# Side-chain replacements in a minibinder against an actinomycete cupin protein

The target is an (S)-ureidoglycine aminohydrolase cupin domain-containing protein from Actinomycetes, and the sequence may represent one domain of it.

Target sequence: MNEPELAAQRLLAQDAATVPVEHTPVDARDVVEGHPTQGAQTLHVQDVVEVGVWEITSGVVEDIETEEAFVVLSGRGRIEFADGSSLALHAGTVVRLQAGDRTRWTVYETLRKLYVLLPDSAKEVTS

Starting minibinder, 75 residues: ESPFELLQKGVLRKSELDYVVREFRENDPNVRVKHVRIYKNEDGNLMVLIRLLVKDKDGEWHQEVFVLRYIEEDQ

In silico complex, binder last:
Amino acid sequence: MNEPELAAQRLLAQDAATVPVEHTPVDARDVVEGHPTQGAQTLHVQDVVEVGVWEITSGVVEDIETEEAFVVLSGRGRIEFADGSSLALHAGTVVRLQAGDRTRWTVYETLRKLYVLLPDSAKEVTS
Amino acid sequence: ESPFELLQKGVLRKSELDYVVREFRENDPNVRVKHVRIYKNEDGNLMVLIRLLVKDKDGEWHQEVFVLRYIEEDQ
């Protein structure tokens, strides 16, 4: 591999906001309201870490989350957690999700996020 | 072989991947398949990453991630 090819391998996307994402309907079992569609485009995978973009259209959906950090690139919404807390989502919002979080997403305007999937958090261990 | 035993072997064929995913989705309420990603690693090897949510005996969901060499049988 020569030097120009190595530099090209470092670049995951010129602009995460414009990476093409193919949409499919959200599984009806996860839809609370509307007819949202969603999709994801993986940009990089190394071991358990994944970098990608995810996009969802307006509607209300529920999910059980994995270990993740994300930044919202565009759109508007809200994410509610099982403990009753919630977060407003807009461009620039950065969120940390823990595996097992039960969430409800209310999407007002098509929302795109850049995400990093993470290994498990170190948890309390009493061996 | 059980799905978890197949995931421990380090290599996974397409038919085994399909079986594992189907078995978890249809027959194991304590497992949710979150992501299946097929990609080429830095060495050019074809890999599969499988990210699961697994419910433990206390009812708490934890992620488990398996990264294996992947063999596409029709390639």
């Amino acid at each position: 591999m020569n030097e120009p090819e190595l530099a090209a391998q470092r670049l995951l996307a010129q602009d995460a906001a414009t990476v093409p994402v193919e949409h499919t309907p959200v599984d009806a079992r996860d839809v609370v309201e509307g007819h949202p569609t969603q999709g994801a485009q993986t940009l990089h995978v190394q071991d358990v870490v994944e970098v990608g973009v995810w996009e969802i259209t307006s509607g209300v959906v529920e999910d059980i989350e994995t270990e993740e950090a994300f930044v919202v690139l565009s759109g508007r919404g809200r994410i509610e957690f099982a403990d009753g807390s919630s977060l407003a989502l807009h461009a620039g919002t950065v969120v940390r999700l823990q595996a097992g979080d039960r969430t409800r997403w209310t999407v007002y305007e098509t929302l795109r996020k850049l995400y990093v999937l993470l290994p498990d958090s170190a948890k309390e261990v009493t061996s | 072989e059980s799905p978890f035993e197949l995931l421990q072997k380090g290599v996974l064929r397409k038919s085994e991947l399909d079986y594992v995913v189907r078995e978890f989705r249809e027959n194991d309420p304590n497992v949710r398949v979150k992501h299946v990603r097929i990609y080429k690693n830095e060495d050019g090897n074809l890999m599969v990453l499988i990210r699961l949510l697994v419910k433990d005996k206390d009812g708490e969901w934890h992620q488990e991630v398996f990264v294996l060499r992947y063999i596409e049988e029709d390639q």

The site lies on the target's strands and adjoining loops, where hydrophobic residues (V45, V48, I64, L117) are interspersed with acidic ones (E50, D63, E65, E67, D120). The binder faces it with its second, third and fourth strands. All structures and outcomes below are computed predictions, untested by experiment. Each design makes one replacement in the parent, the best binder up to that point, and is compared with it.

## 1. Design V20->I

The model says that V20->I leaves the interface about as strong as before. Position 20 lies in the binder's second helix, where neither valine nor isoleucine keeps contact with the target. The parent is retained.

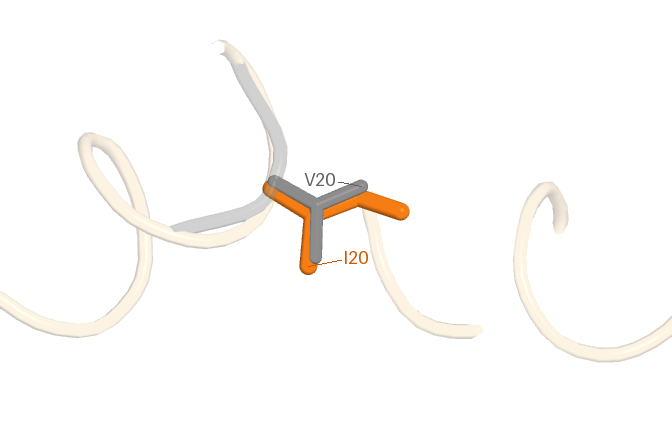
V20->I, with the old side chain gray and the new one orange; target residues, blue in the close-ups, are too distant to appear here. Here and below, any dashes link polar atoms that lie close in one sampled model; a bond that most other predictions lack is treated as absent in the text.

## 2. Design Q63->K

With Q63->K in place, the binder is predicted to underperform the parent. Q63, on the fourth strand, hydrogen bonds to the target backbone at E67 and L118 and rests against E67 and D120. Lysine only grazes L118 and D120, and the binder shifts. Binder K34 and R51 gain salt bridges to target E65 and E50, respectively, but binder R51, L53 and V65 lose packing contacts. The glutamine amide, which can both donate and accept hydrogen bonds, probably helps position the binder, and it stays.

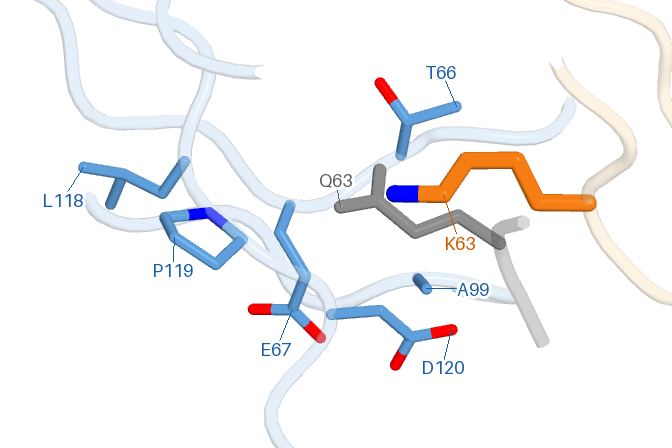
Q63->K beside target E67, L118 and D120.

## 3. Design L49->F

Within the binder, L49->F does not appreciably alter predicted affinity. L49, on the third strand, lies against target V48, and phenylalanine also reaches V45, E50 and L117. This broader contact brings no evident benefit, so leucine remains in the parent.

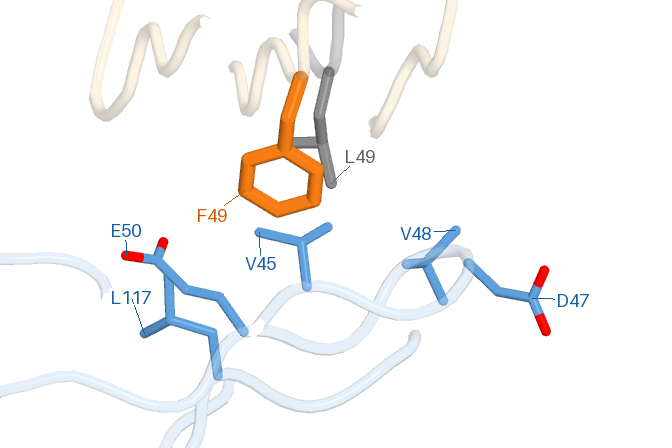
L49->F among target V45, V48, E50 and L117.

## 4. Design L53->R

With L53->R in place, the modelled binder appears to fall far below the parent. L53, on the third strand, nestles against target I64, E65 and T66. The arginine design cannot be placed reliably on the target, so its contacts are unknown. A long, charged side chain presumably fits poorly where compact leucine sits, despite the acidic residues nearby. The replacement is discarded.

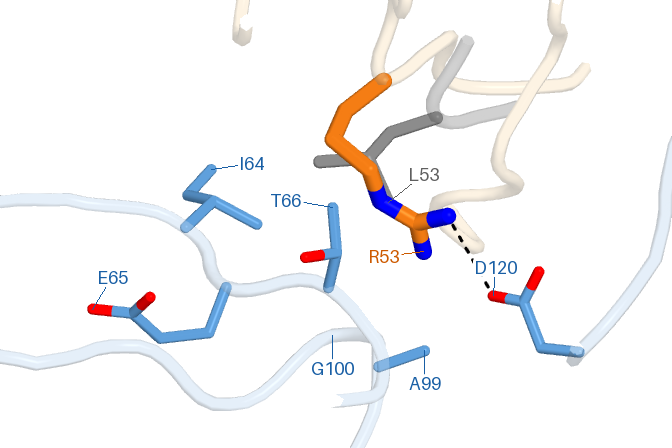
L53->R beside target I64, E65 and T66.

## 5. Design R51->Q

The R51->Q variant has a predicted affinity similar to the parent's. R51, on the third strand, hydrogen bonds to the backbone of target V48 and lies against T66 and L117. Glutamine keeps only the T66 contact, while binder H35 gains one with target Y115. The positive charge seems dispensable in this setting, but without a gain the parent keeps arginine.

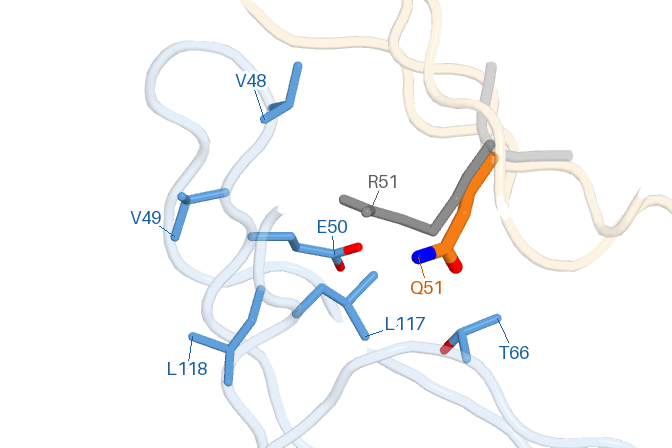
R51->Q with target V48, T66 and L117.

## 6. Design R32->W

Given R32->W, the model expects diminished binding. R32, on the second strand, forms salt bridges with target D30 and D63 and leans on I64. Tryptophan preserves the I64 contact but cannot pair with the acids, and binder R25 now approaches the like charge of target R29. These electrostatic changes may outweigh a new contact between binder W61 and target G100. R32 is retained.

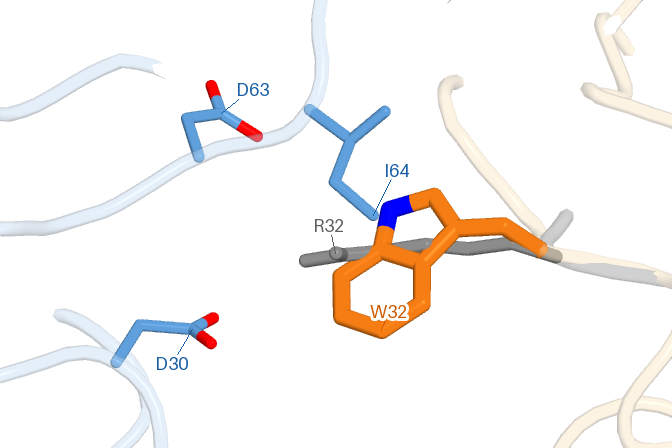
R32->W near target D30, D63 and I64.

## 7. Design K34->L

According to the model, K34->L weakens the interface. K34, on the second strand, forms a salt bridge with target D63, hydrogen bonds to the I64 backbone and rests on T66. The leucine design yields no dependable binding geometry. Leucine can make neither polar interaction, which is the likely cause, and lysine stays.

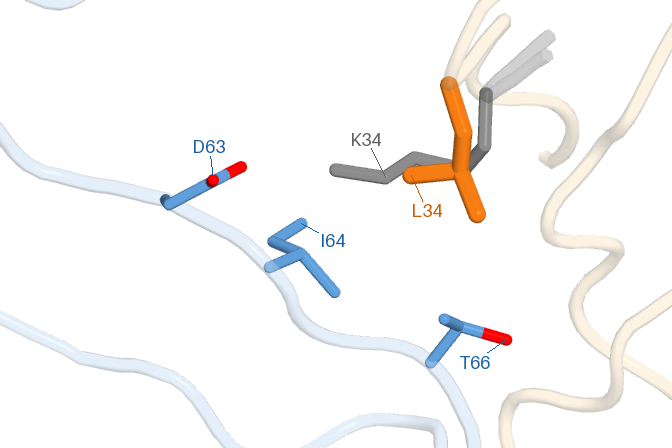
K34->L with target D63, I64 and T66.

## 8. Design L49->N

With L49->N in place, the binder is predicted to outperform the parent. This third-strand position exchanges a nonpolar contact with target V48 for a hydrogen bond to the backbone of D47, in the same loop. Since the larger phenylalanine brings no gain, the loop seems to reward a polar partner more than added hydrophobic surface. N49 is carried forward.

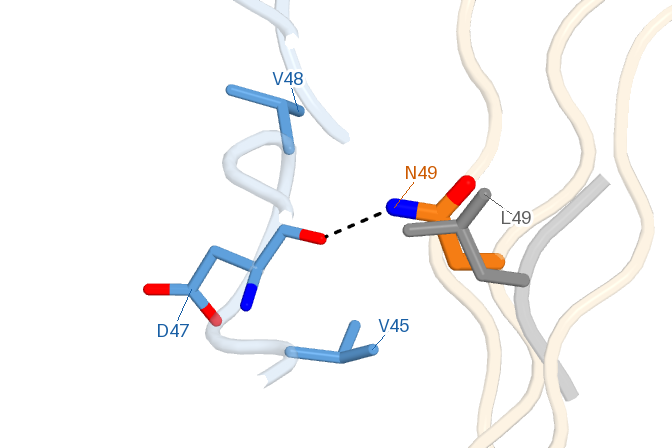
L49->N beside target V45, D47 and V48.

## 9. Design V65->I

On the binder's fourth strand, V65->I leaves computed affinity essentially unchanged. Both side chains sit against target V48, and the added carbon finds no new partner. The parent keeps valine.

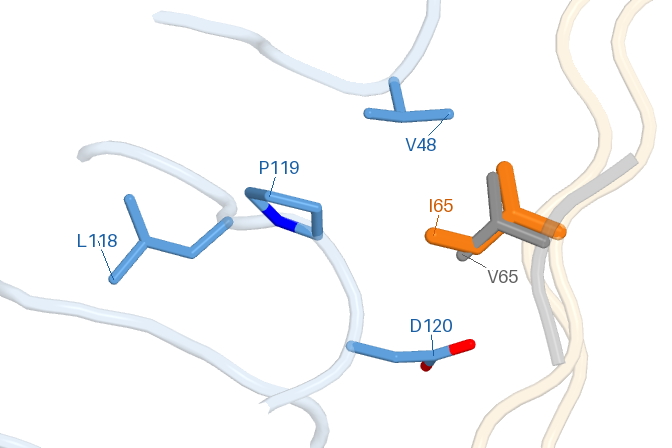
V65->I near target V48, L118, P119 and D120.

## 10. Design Q63->E

Carrying Q63->E, the binder appears in the model to bind less well than the parent. Glutamate contacts target T66 and A99, but loses the backbone hydrogen bonds to E67 and L118 and brings a negative charge near D120. Binder R51 also loses a bond it makes in this parent to the target L118 backbone, and binder L53 parts from target T66. Because both charges fare worse here, loss of the amide's bonds is the simplest shared explanation. Q63 stays.

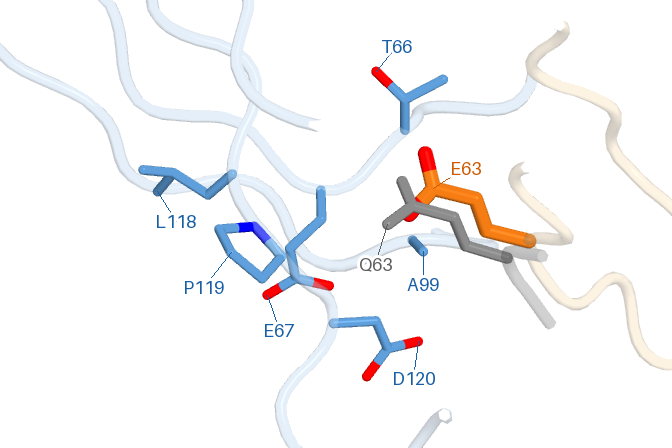
Q63->E among target T66, E67, A99, L118 and D120.

## 11. Design H35->T

The H35->T variant has a higher predicted affinity than the parent. H35, on the second strand, rests against target L117, whereas threonine only brushes E50 and L117. The contacts do not explain the gain, although a bulky ring may be awkward to accommodate here. T35 joins N49 in the parent.

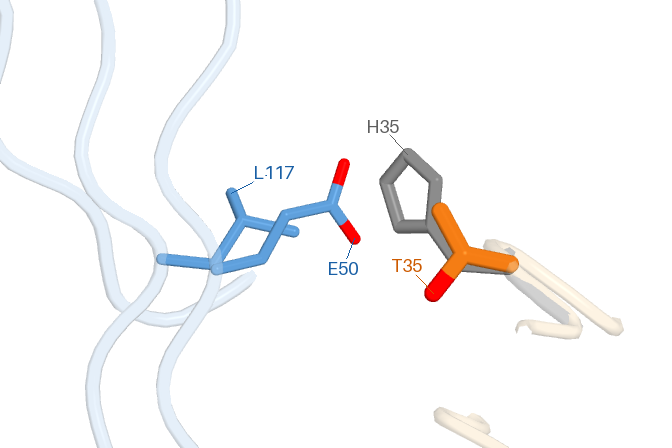
H35->T with target E50 and L117.

## 12. Design N49->S

Given N49->S, the model expects much the same binding. Serine preserves the hydrogen bond to the target D47 backbone, and binder Y39 gains a hydrogen bond to D47. This supports the inference that the backbone bond matters more than which small polar residue supplies it. N49 is retained.

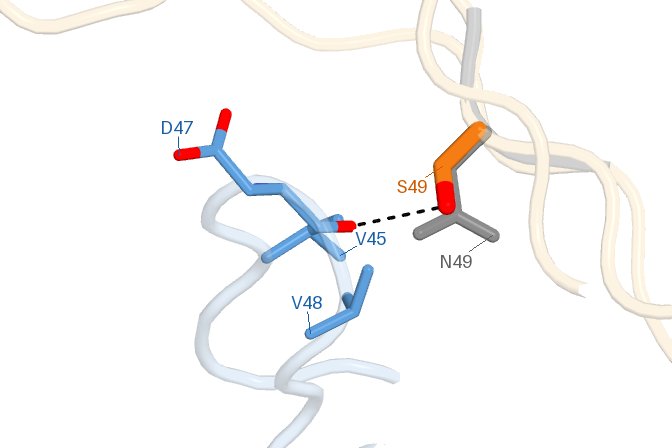
N49->S beside target V45, D47 and V48.

## 13. Design R51->I

The model indicates that R51->I weakens the interface. In this parent, R51 hydrogen bonds to the target backbone at V48 and L118 and lies against T66 and L117; isoleucine merely skims the latter pair. Binder Y39 and V67 also lose contacts with target D47, and binder Q63 loses a hydrogen bond to target D120 while gaining contact with A99. As glutamine is tolerated, albeit in an earlier parent, the position may need a flexible polar side chain. Arginine stays.

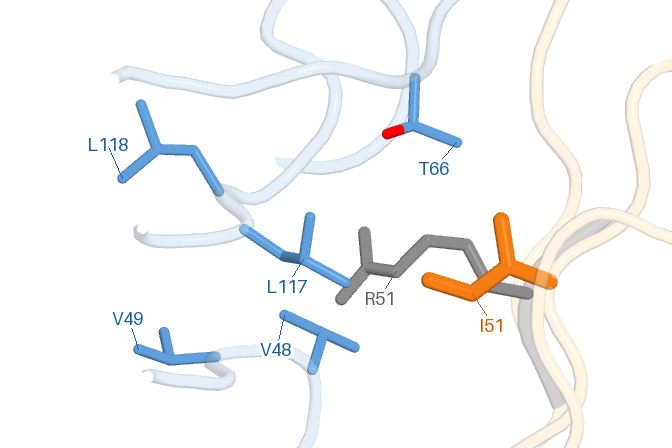
R51->I with target V48, T66, L117 and L118.

## 14. Design T35->G

With T35->G in place, the binder is predicted to match the parent. Glycine gives up threonine's faint contacts with target E50 and L117, while binder R37 and N49 gain packing against target T42 and V45, respectively. The earlier gain at this position therefore probably reflects the removal of histidine. The parent keeps T35.

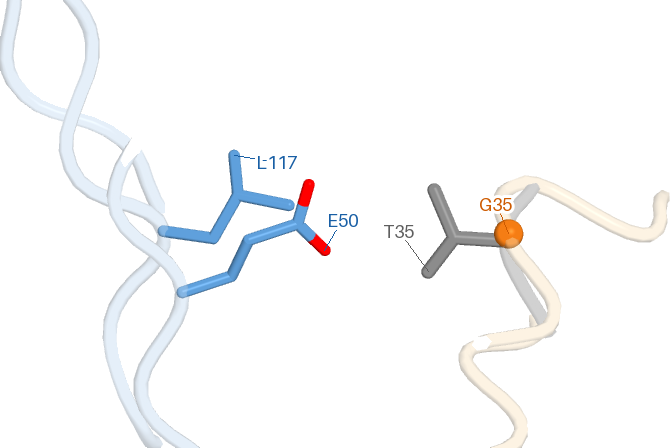
T35->G near target E50 and L117.

## 15. Design T35->E

Within the binder, T35->E makes little difference to predicted affinity. In place of threonine's light contacts, glutamate puts a negative charge near target E50. Binder R37 loses packing against target V45 and E50, and binder Y39 loses its bond to the target D47 backbone. The contacts do not explain why this is tolerated. T35 is again retained.

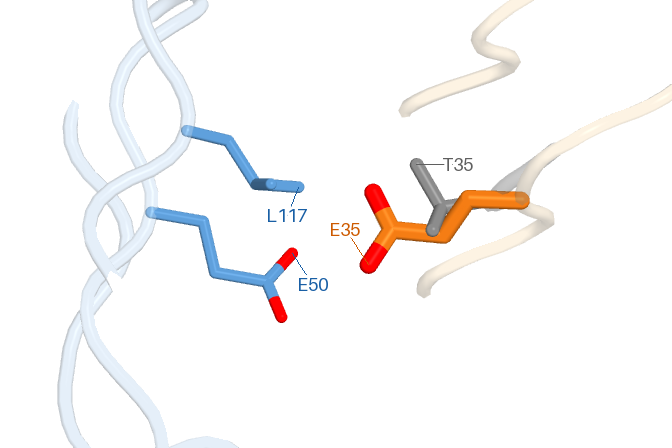
T35->E near target E50 and L117.

## 16. Design E64->R

With E64->R in place, the modelled binder appears to outbind the parent. E64, on the binder's fourth strand, has no lasting contact with the target, and arginine only just reaches target D120. So slight a contact hardly explains the gain, but reversing the charge may improve longer-range attraction to this acidic surface. R64 is carried forward.

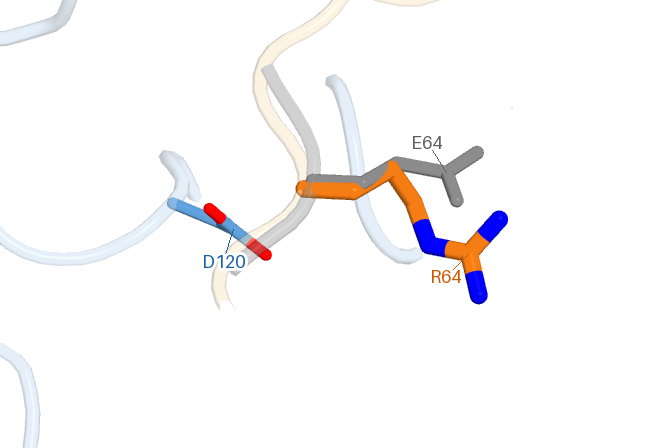
E64->R with target D120.

## The best design and what the target favors

The best design combines L49->N, H35->T and E64->R. It is predicted to bind far better than the starting design, and its interface is modelled with confidence.

Final sequence: ESPFELLQKGVLRKSELDYVVREFRENDPNVRVKTVRIYKNEDGNLMVNIRLLVKDKDGEWHQRVFVLRYIEEDQ

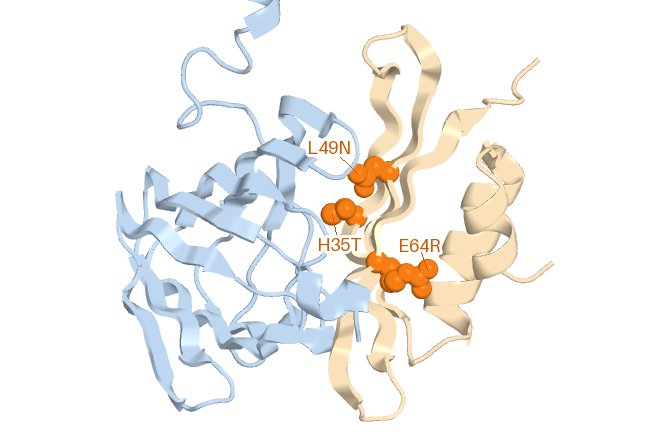
The final complex, with the target pale blue, the binder pale orange and the side chains that differ from the start as orange spheres.

The predictions favor a compact hydrophobic residue, leucine, at binder position 53 against target I64, E65 and T66, together with polar side chains that reach the target's backbone. These are lysine at 34, which also pairs with target D63, asparagine or serine at 49, arginine or perhaps glutamine at 51, and glutamine at 63. Binder R37, Y39, W61, H62 and V67 also contact the target in the final model, but are never varied.

Arginine is preferred to glutamate at binder position 64 and to tryptophan at 32, although the final model no longer shows the R32 salt bridges. Position 35 does better without histidine, accepting threonine, glycine or glutamate, and position 65 takes valine or isoleucine against target V48. The predictions disfavor arginine at 53 most strongly, followed by lysine or glutamate at 63 and hydrophobic replacements for the polar side chains at 32, 34 and 51.